# Weighing changes to a minibinder for a DUF5615 domain-containing protein

The target is a bacterial DUF5615 domain-containing protein.

Target sequence: MKILVDVNLTPRWVGFLGEHGLVAVHWSSLGALNAKDEELLEAAIRGEYVLLTHDQDMGTLLALKQTTQPSVVLLRTSDLRPEVVGPKLVSILNDLREDLQAGALVVVEDERIRLRRLPI

Starting binder sequence: YKRNKPYEELSEEEIRRIADEFWRDMYEDEDGTLDLTWKEYNRFFGEGKRAEYRRLREEAARRQ

Backbone model:
């Protein structure tokens, strides 16, 4: 399982996830910073990434396109810093690996987690 | 989300309607969404009840 970090999240996520045994890249190493959301989704499919994002529009695209990939983890917590939400995210990525390999949208909030299998 | 035509043929109004409907369903714990408090989540993954979690997830997926 590889993680693609959306352009709107800090590149520091790559180092944080790597320190916890998770392979990750930030979108800035693959494409243009002004790329459209569709391009990120397509790249995640081609590279077999789980897409990590804060942008609710990524979930909207999954609903519109009705694809079974890529899996998307949507961070909707009050704090997005790796040192704050990172340990929880690492646990989620490991706990839900099977779901994320099968195709899922996972929405992470401060007090709860929501999951819907793709196509959503 | 179910629709009568391909994604590429959707109007702006249809896109907004699908988006609104999806996010309303997602946040209102409608059929197909598995919504867990962190206490419930930790019971499954912290207390070795992964088979029970898997059953709930599969049940939710069938309701989609």

All structures and effects here come from computing and comparing predicted complexes, and none is measured.

## Step 1: p.Phe45His

Problem: Should I expect p.Phe45His, in the binder's second helix, to leave binding intact or alter it?

Solution: Alter it, much for the worse, the prediction says. Phe45 rests against the target's Asp95 and Leu96, and a smaller, more polar ring probably covers that leucine poorly. The variant has no reliable pose to confirm this. The starting sequence remains the best design so far.

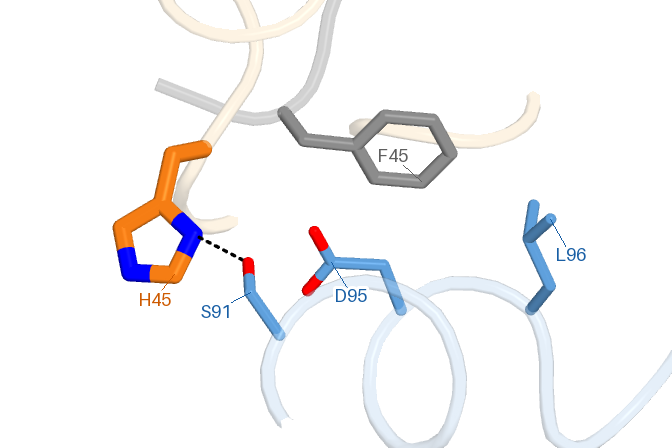
The change p.Phe45His, with the old side chain in gray, the new one in orange, and target Ser91, Asp95 and Leu96 in blue. Throughout, dashed lines are the polar contacts of just the one model drawn; a bond that most other predictions lack is treated as absent in the text.

## Step 2: p.Arg57Glu

Problem: What happens to binding if we go with p.Arg57Glu, in the binder's third helix?

Solution: Predicted binding gets far weaker. Arg57 forms a salt bridge with the target's Asp99, although it also lies near the target's positive Arg117. The variant cannot be placed confidently, but repulsion from Asp99 plausibly outweighs any attraction to Arg117.

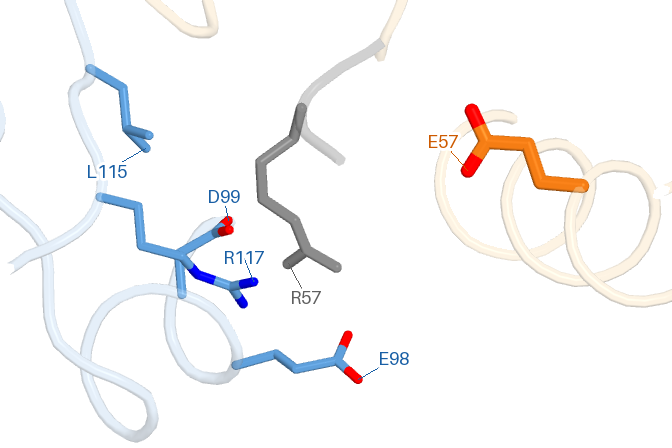
The p.Arg57Glu variant laid onto the earlier pose, beside target Glu98, Asp99 and Arg117.

## Step 3: p.Leu34Tyr

Problem: Does p.Leu34Tyr, in the binder's strand, weaken the interaction?

Solution: Yes, the modelled interaction weakens greatly. Leu34 makes a backbone-to-backbone hydrogen bond with the target's Leu115. A bulky ring might disturb that strand pairing, though the variant's pose is too uncertain to tell.

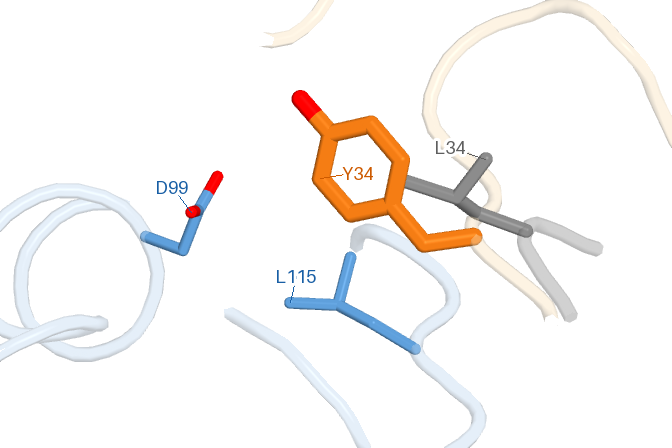
The site of p.Leu34Tyr, with target Asp99 and Leu115.

## Step 4: p.Arg57His

Problem: Should I expect p.Arg57His to preserve binding or shift it?

Solution: Expect a shift for the worse, though smaller than with glutamate. Histidine still touches the target's Asp99, but a hydrogen bond replaces the salt bridge, and binder Arg50 loses its bridge to target Asp95. Both replacements suggest that positive charge matters at position 57.

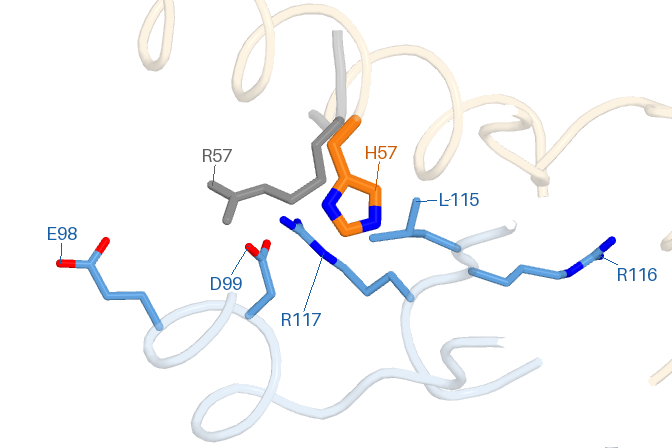
A view of p.Arg57His among target Glu98, Asp99 and Arg117.

## Step 5: p.Phe22Tyr

Problem: What happens if we choose p.Phe22Tyr, in the binder's first helix?

Solution: Computed binding falls sharply. Phe22 nestles among the target's Ala63, Leu105, Arg116 and Ile120. No dependable pose emerges with tyrosine, perhaps because burying a hydroxyl in this largely nonpolar pocket is costly.

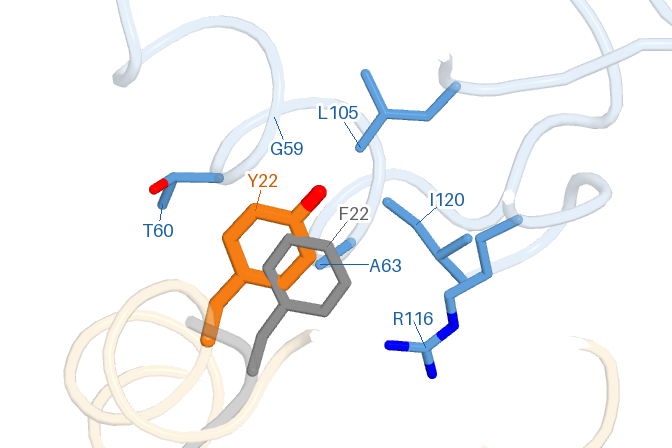
The change p.Phe22Tyr amid target Ala63, Leu105, Arg116 and Ile120.

## Step 6: p.Ile18Tyr

Problem: Does p.Ile18Tyr, one helical turn earlier, loosen the binder's hold?

Solution: Yes, the predicted loss is large. Ile18 joins binder Ile15 in covering the target's Leu64. Tyrosine may be too big for this aliphatic contact, but there is no trustworthy pose in which to check.

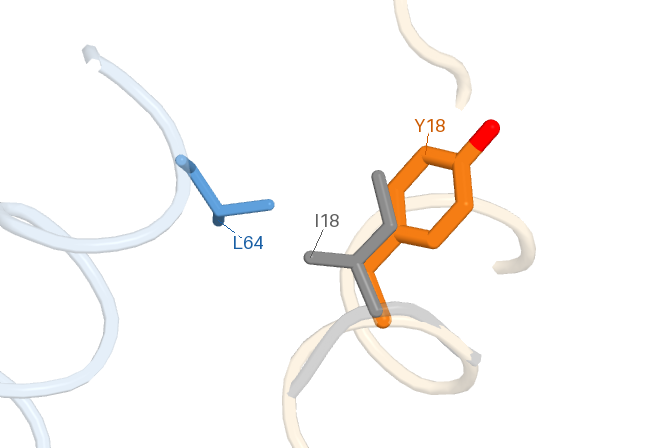
The change p.Ile18Tyr next to target Leu64.

## Step 7: p.Gly32Glu

Problem: Should I expect p.Gly32Glu, in the loop before the binder's strand, to leave binding intact?

Solution: No, expect it to become much worse. Glycine only grazes the target's Leu115 and Arg116, whereas glutamate gains a salt bridge to Arg116. However, the backbones of binder Tyr27 and Asp31 lose their hydrogen bonds to target Arg114 and Arg116 respectively, and binder Gln64 stops resting on Arg116. Glycine probably permits a loop shape worth more than the new charge pair.

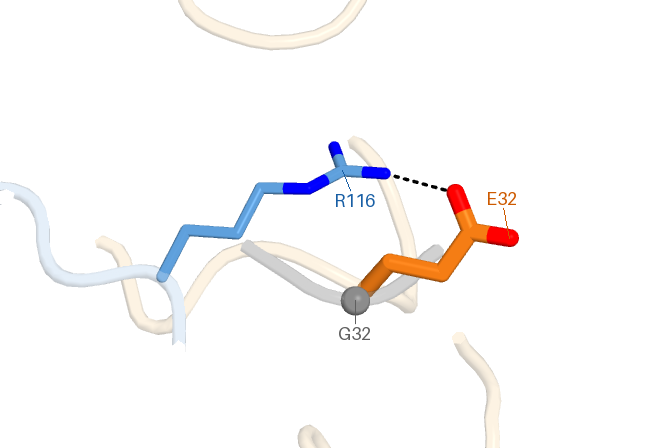
The site of p.Gly32Glu, with target Arg116.

## Step 8: p.Leu34Glu

Problem: What happens to binding with p.Leu34Glu?

Solution: It is predicted to get far weaker. Where leucine pairs its backbone with the target's Leu115, glutamate leaves the binder without a convincing placement. Since tyrosine also fares badly, the position seems to prefer a nonpolar side chain of moderate size.

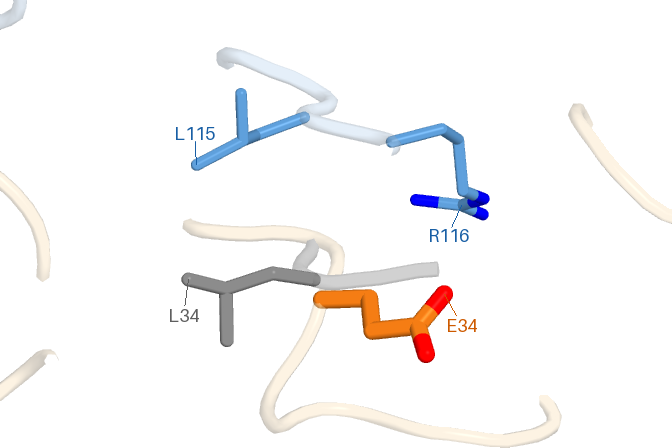
A view of p.Leu34Glu near target Leu115 and Arg116.

## Step 9: p.Arg54Trp

Problem: Does p.Arg54Trp, in the binder's third helix, weaken the interaction?

Solution: Yes, severely, according to the prediction. Arg54 makes a salt bridge with the target's Glu98, which tryptophan cannot do. With the new pose unresolved, lost charge and added bulk are both possible causes. The starting sequence is still the best design so far.

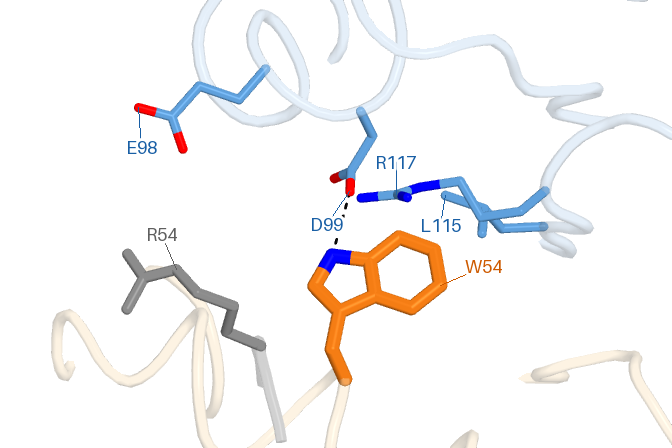
The change p.Arg54Trp beside target Glu98 and Asp99.

## Step 10: p.Gly46Arg

Problem: Should I expect p.Gly46Arg, in the binder's second helix, to leave binding intact or alter it?

Solution: Alter it, for the better, in the prediction. Glycine has no steady contact with the target, while arginine reaches the target's Asp95 to form a salt bridge. It may also steady the helix, as glycine is a poor helix former. Elsewhere, binder Tyr1 gains contact with target Ala63, and binder Tyr53 loses its packing against target Asp99. This becomes the best design so far.

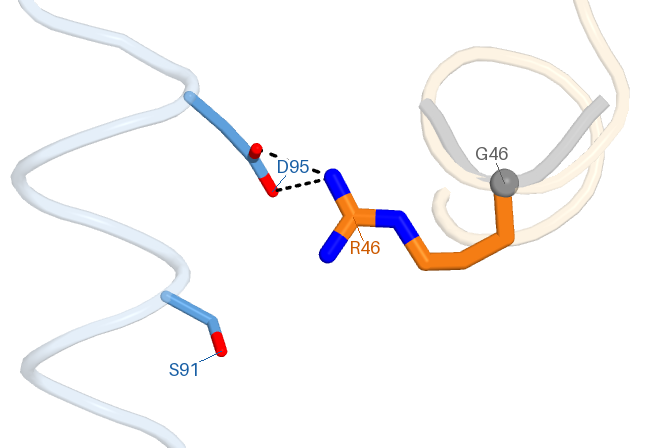
The site of p.Gly46Arg, with target Ser91 and Asp95.

## Step 11: p.Tyr53Asn

Problem: What happens if we add p.Tyr53Asn, in the binder's third helix?

Solution: Modelled binding drops steeply. Tyr53 leans on the target's Leu96 and hydrogen-bonds to its Asp99. Asparagine is probably too short to do both jobs, although the variant's contacts cannot be read with confidence.

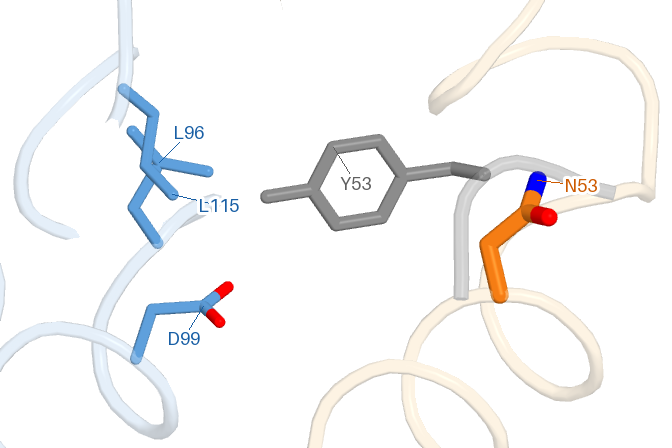
A view of p.Tyr53Asn with target Leu96, Asp99 and Leu115.

## Step 12: p.Asp35Ala

Problem: Does p.Asp35Ala, in the binder's strand, weaken the interaction?

Solution: No, the predicted interaction tightens. Asp35 forms salt bridges with the target's Arg112 and Arg114, while alanine only brushes its Ile113 and Arg114. Among other shifts, binder Phe22 gains packing against target Arg116 and the backbone of binder Met26 bonds to Arg114, while binder Tyr53 slips off target Leu96.

The local contacts do not explain the gain, though exposed salt bridges often add little because water competes for the charges. The best design so far now carries p.Asp35Ala+p.Gly46Arg.

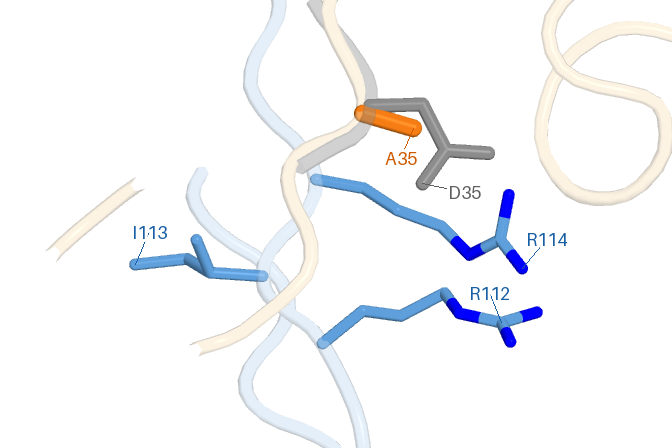
The change p.Asp35Ala alongside target Arg112, Ile113 and Arg114.

## Step 13: p.Leu34Ser

Problem: Should I expect p.Leu34Ser to preserve binding or shift it?

Solution: Expect a shift for the worse. Serine keeps the backbone bond to the target's Leu115, and binder Asp29 gains a salt bridge to target Arg116. Yet binder Phe22 loses contact with that arginine, and binder Arg3 loses hydrogen bonds to target Ala63 and Gln66. As with tyrosine and glutamate, the likely lesson is that leucine's side chain matters beyond the backbone pairing.

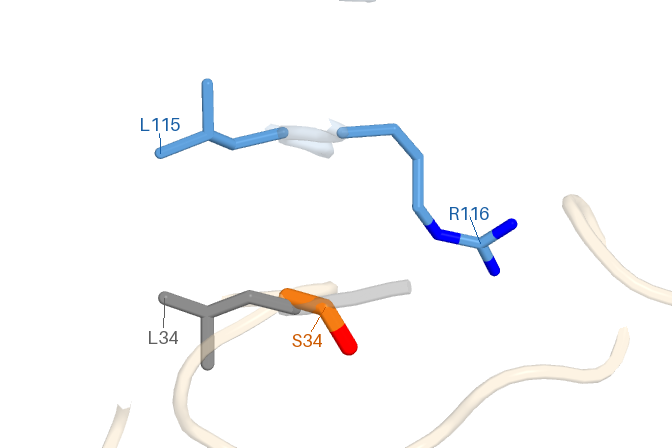
The site of p.Leu34Ser, with target Leu115 and Arg116.

## Step 14: p.Glu58Asp

Problem: What happens to binding if we go with p.Glu58Asp, in the binder's third helix?

Solution: Nothing really; predicted binding is roughly unchanged. Either acid forms a salt bridge with the target's Arg117, so the exact length appears unimportant. The best design so far keeps Glu58.

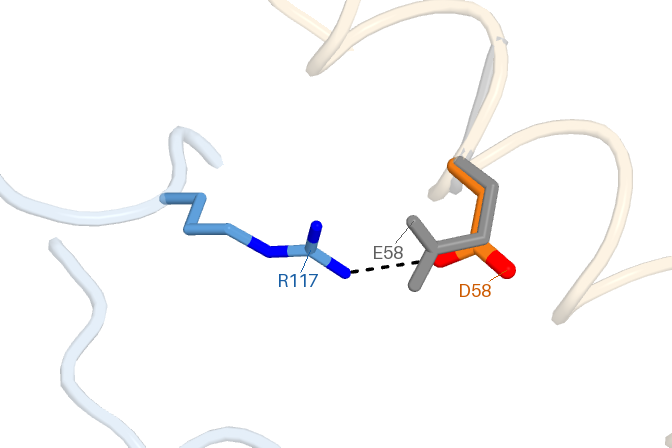
A view of p.Glu58Asp beside target Arg117.

## Step 15: p.Tyr1Trp

Problem: Does p.Tyr1Trp, at the binder's N terminus, weaken the interaction?

Solution: Yes, the computed interaction weakens. Tyr1 lies against the target's Ala63 and Ile120, and its backbone bonds to target Ala63 and Gln66. Tryptophan makes only glancing contact, and binder Arg3 also loses its hold on Ala63 and Gln66. The larger ring seems to unseat this end of the binder.

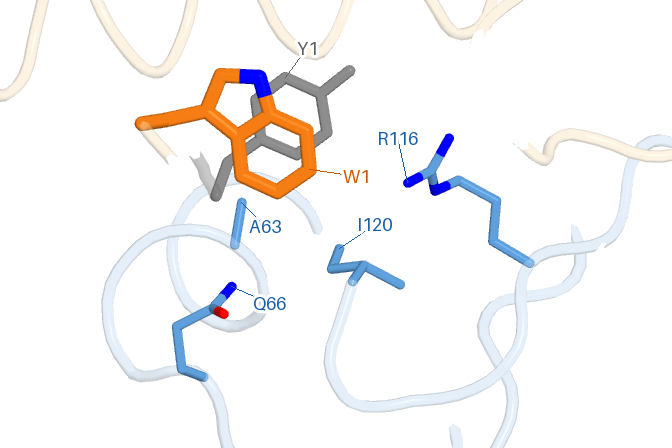
The change p.Tyr1Trp near target Ala63, Gln66 and Ile120.

## Step 16: p.Phe45Ala

Problem: Should I expect p.Phe45Ala to leave binding intact or alter it?

Solution: Alter it, with a large predicted loss. Alanine still touches the target's Asp95 but no longer reaches its Leu96, and binder Tyr53 loses its hydrogen bond to target Asp99. Together with the histidine result, this points to a need for a large nonpolar side chain here.

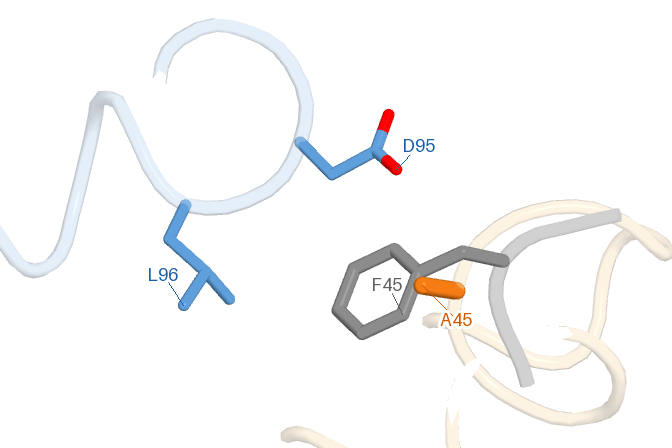
The site of p.Phe45Ala, with target Asp95 and Leu96.

## Step 17: p.Tyr7Val

Problem: What happens with p.Tyr7Val, in the binder's opening loop?

Solution: Modelled binding stays about the same. Valine keeps tyrosine's contact with the target's Leu64 but gives up the hydrogen bond to its Glu38 and the packing against its Lys65. Those contacts may be dispensable, or offset by gains such as binder Tyr53 returning to target Leu96. The change is not carried forward.

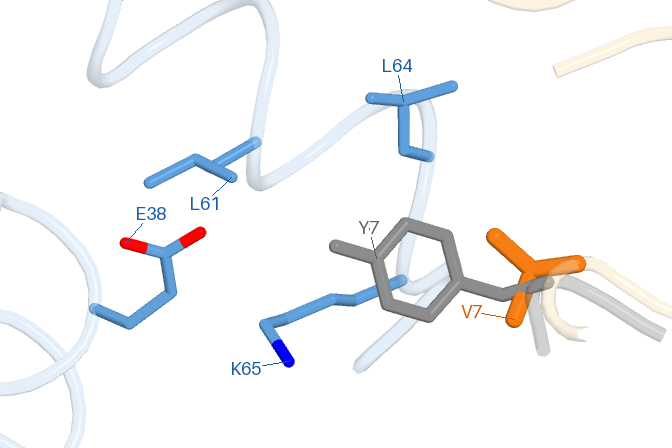
A view of p.Tyr7Val with target Glu38, Leu61, Leu64 and Lys65.

## What this target wants from a binder

The best design overall carries p.Asp35Ala+p.Gly46Arg. Its predicted binding ranks far above that of the starting sequence, and its interface is modelled with confidence.

Final binder sequence: YKRNKPYEELSEEEIRRIADEFWRDMYEDEDGTLALTWKEYNRFFREGKRAEYRRLREEAARRQ

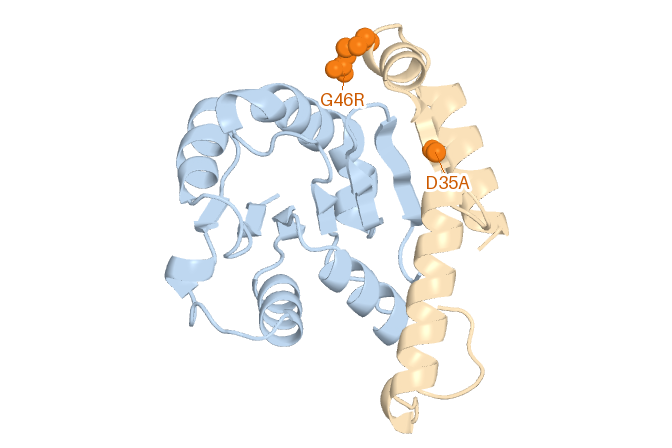
The whole final complex, with the target in pale blue, the binder in pale orange, and binder Ala35 and Arg46 as orange spheres.

The predictions favor closely fitted nonpolar side chains: binder Ile18 on target Leu64, binder Phe22 in the pocket by target Leu105, and binder Phe45 on target Leu96. Binder Trp23, Met26 and Trp38 also make broad contact, although no step tests them.

Where the binder's strand pairs with target Ile113 and Leu115, they favor leucine at binder position 34, alanine over aspartate at 35, and glycine at 32 in the preceding loop.

Facing the target's acidic Asp95, Glu98 and Asp99, they favor arginine at binder positions 46 and 57 and a long hydrogen-bonding ring at 53. Arginine also beats tryptophan at 54, though its salt bridge is absent from the final model. Binder position 58 accepts either acid, and position 7 tolerates valine.

The predictions argue against larger or more polar replacements at binder positions 18 and 22, smaller ones at 45 and 53, and tryptophan at 1. They also caution against judging a change by its own salt bridges: a design can gain one and rank far lower, or give them up and rank higher.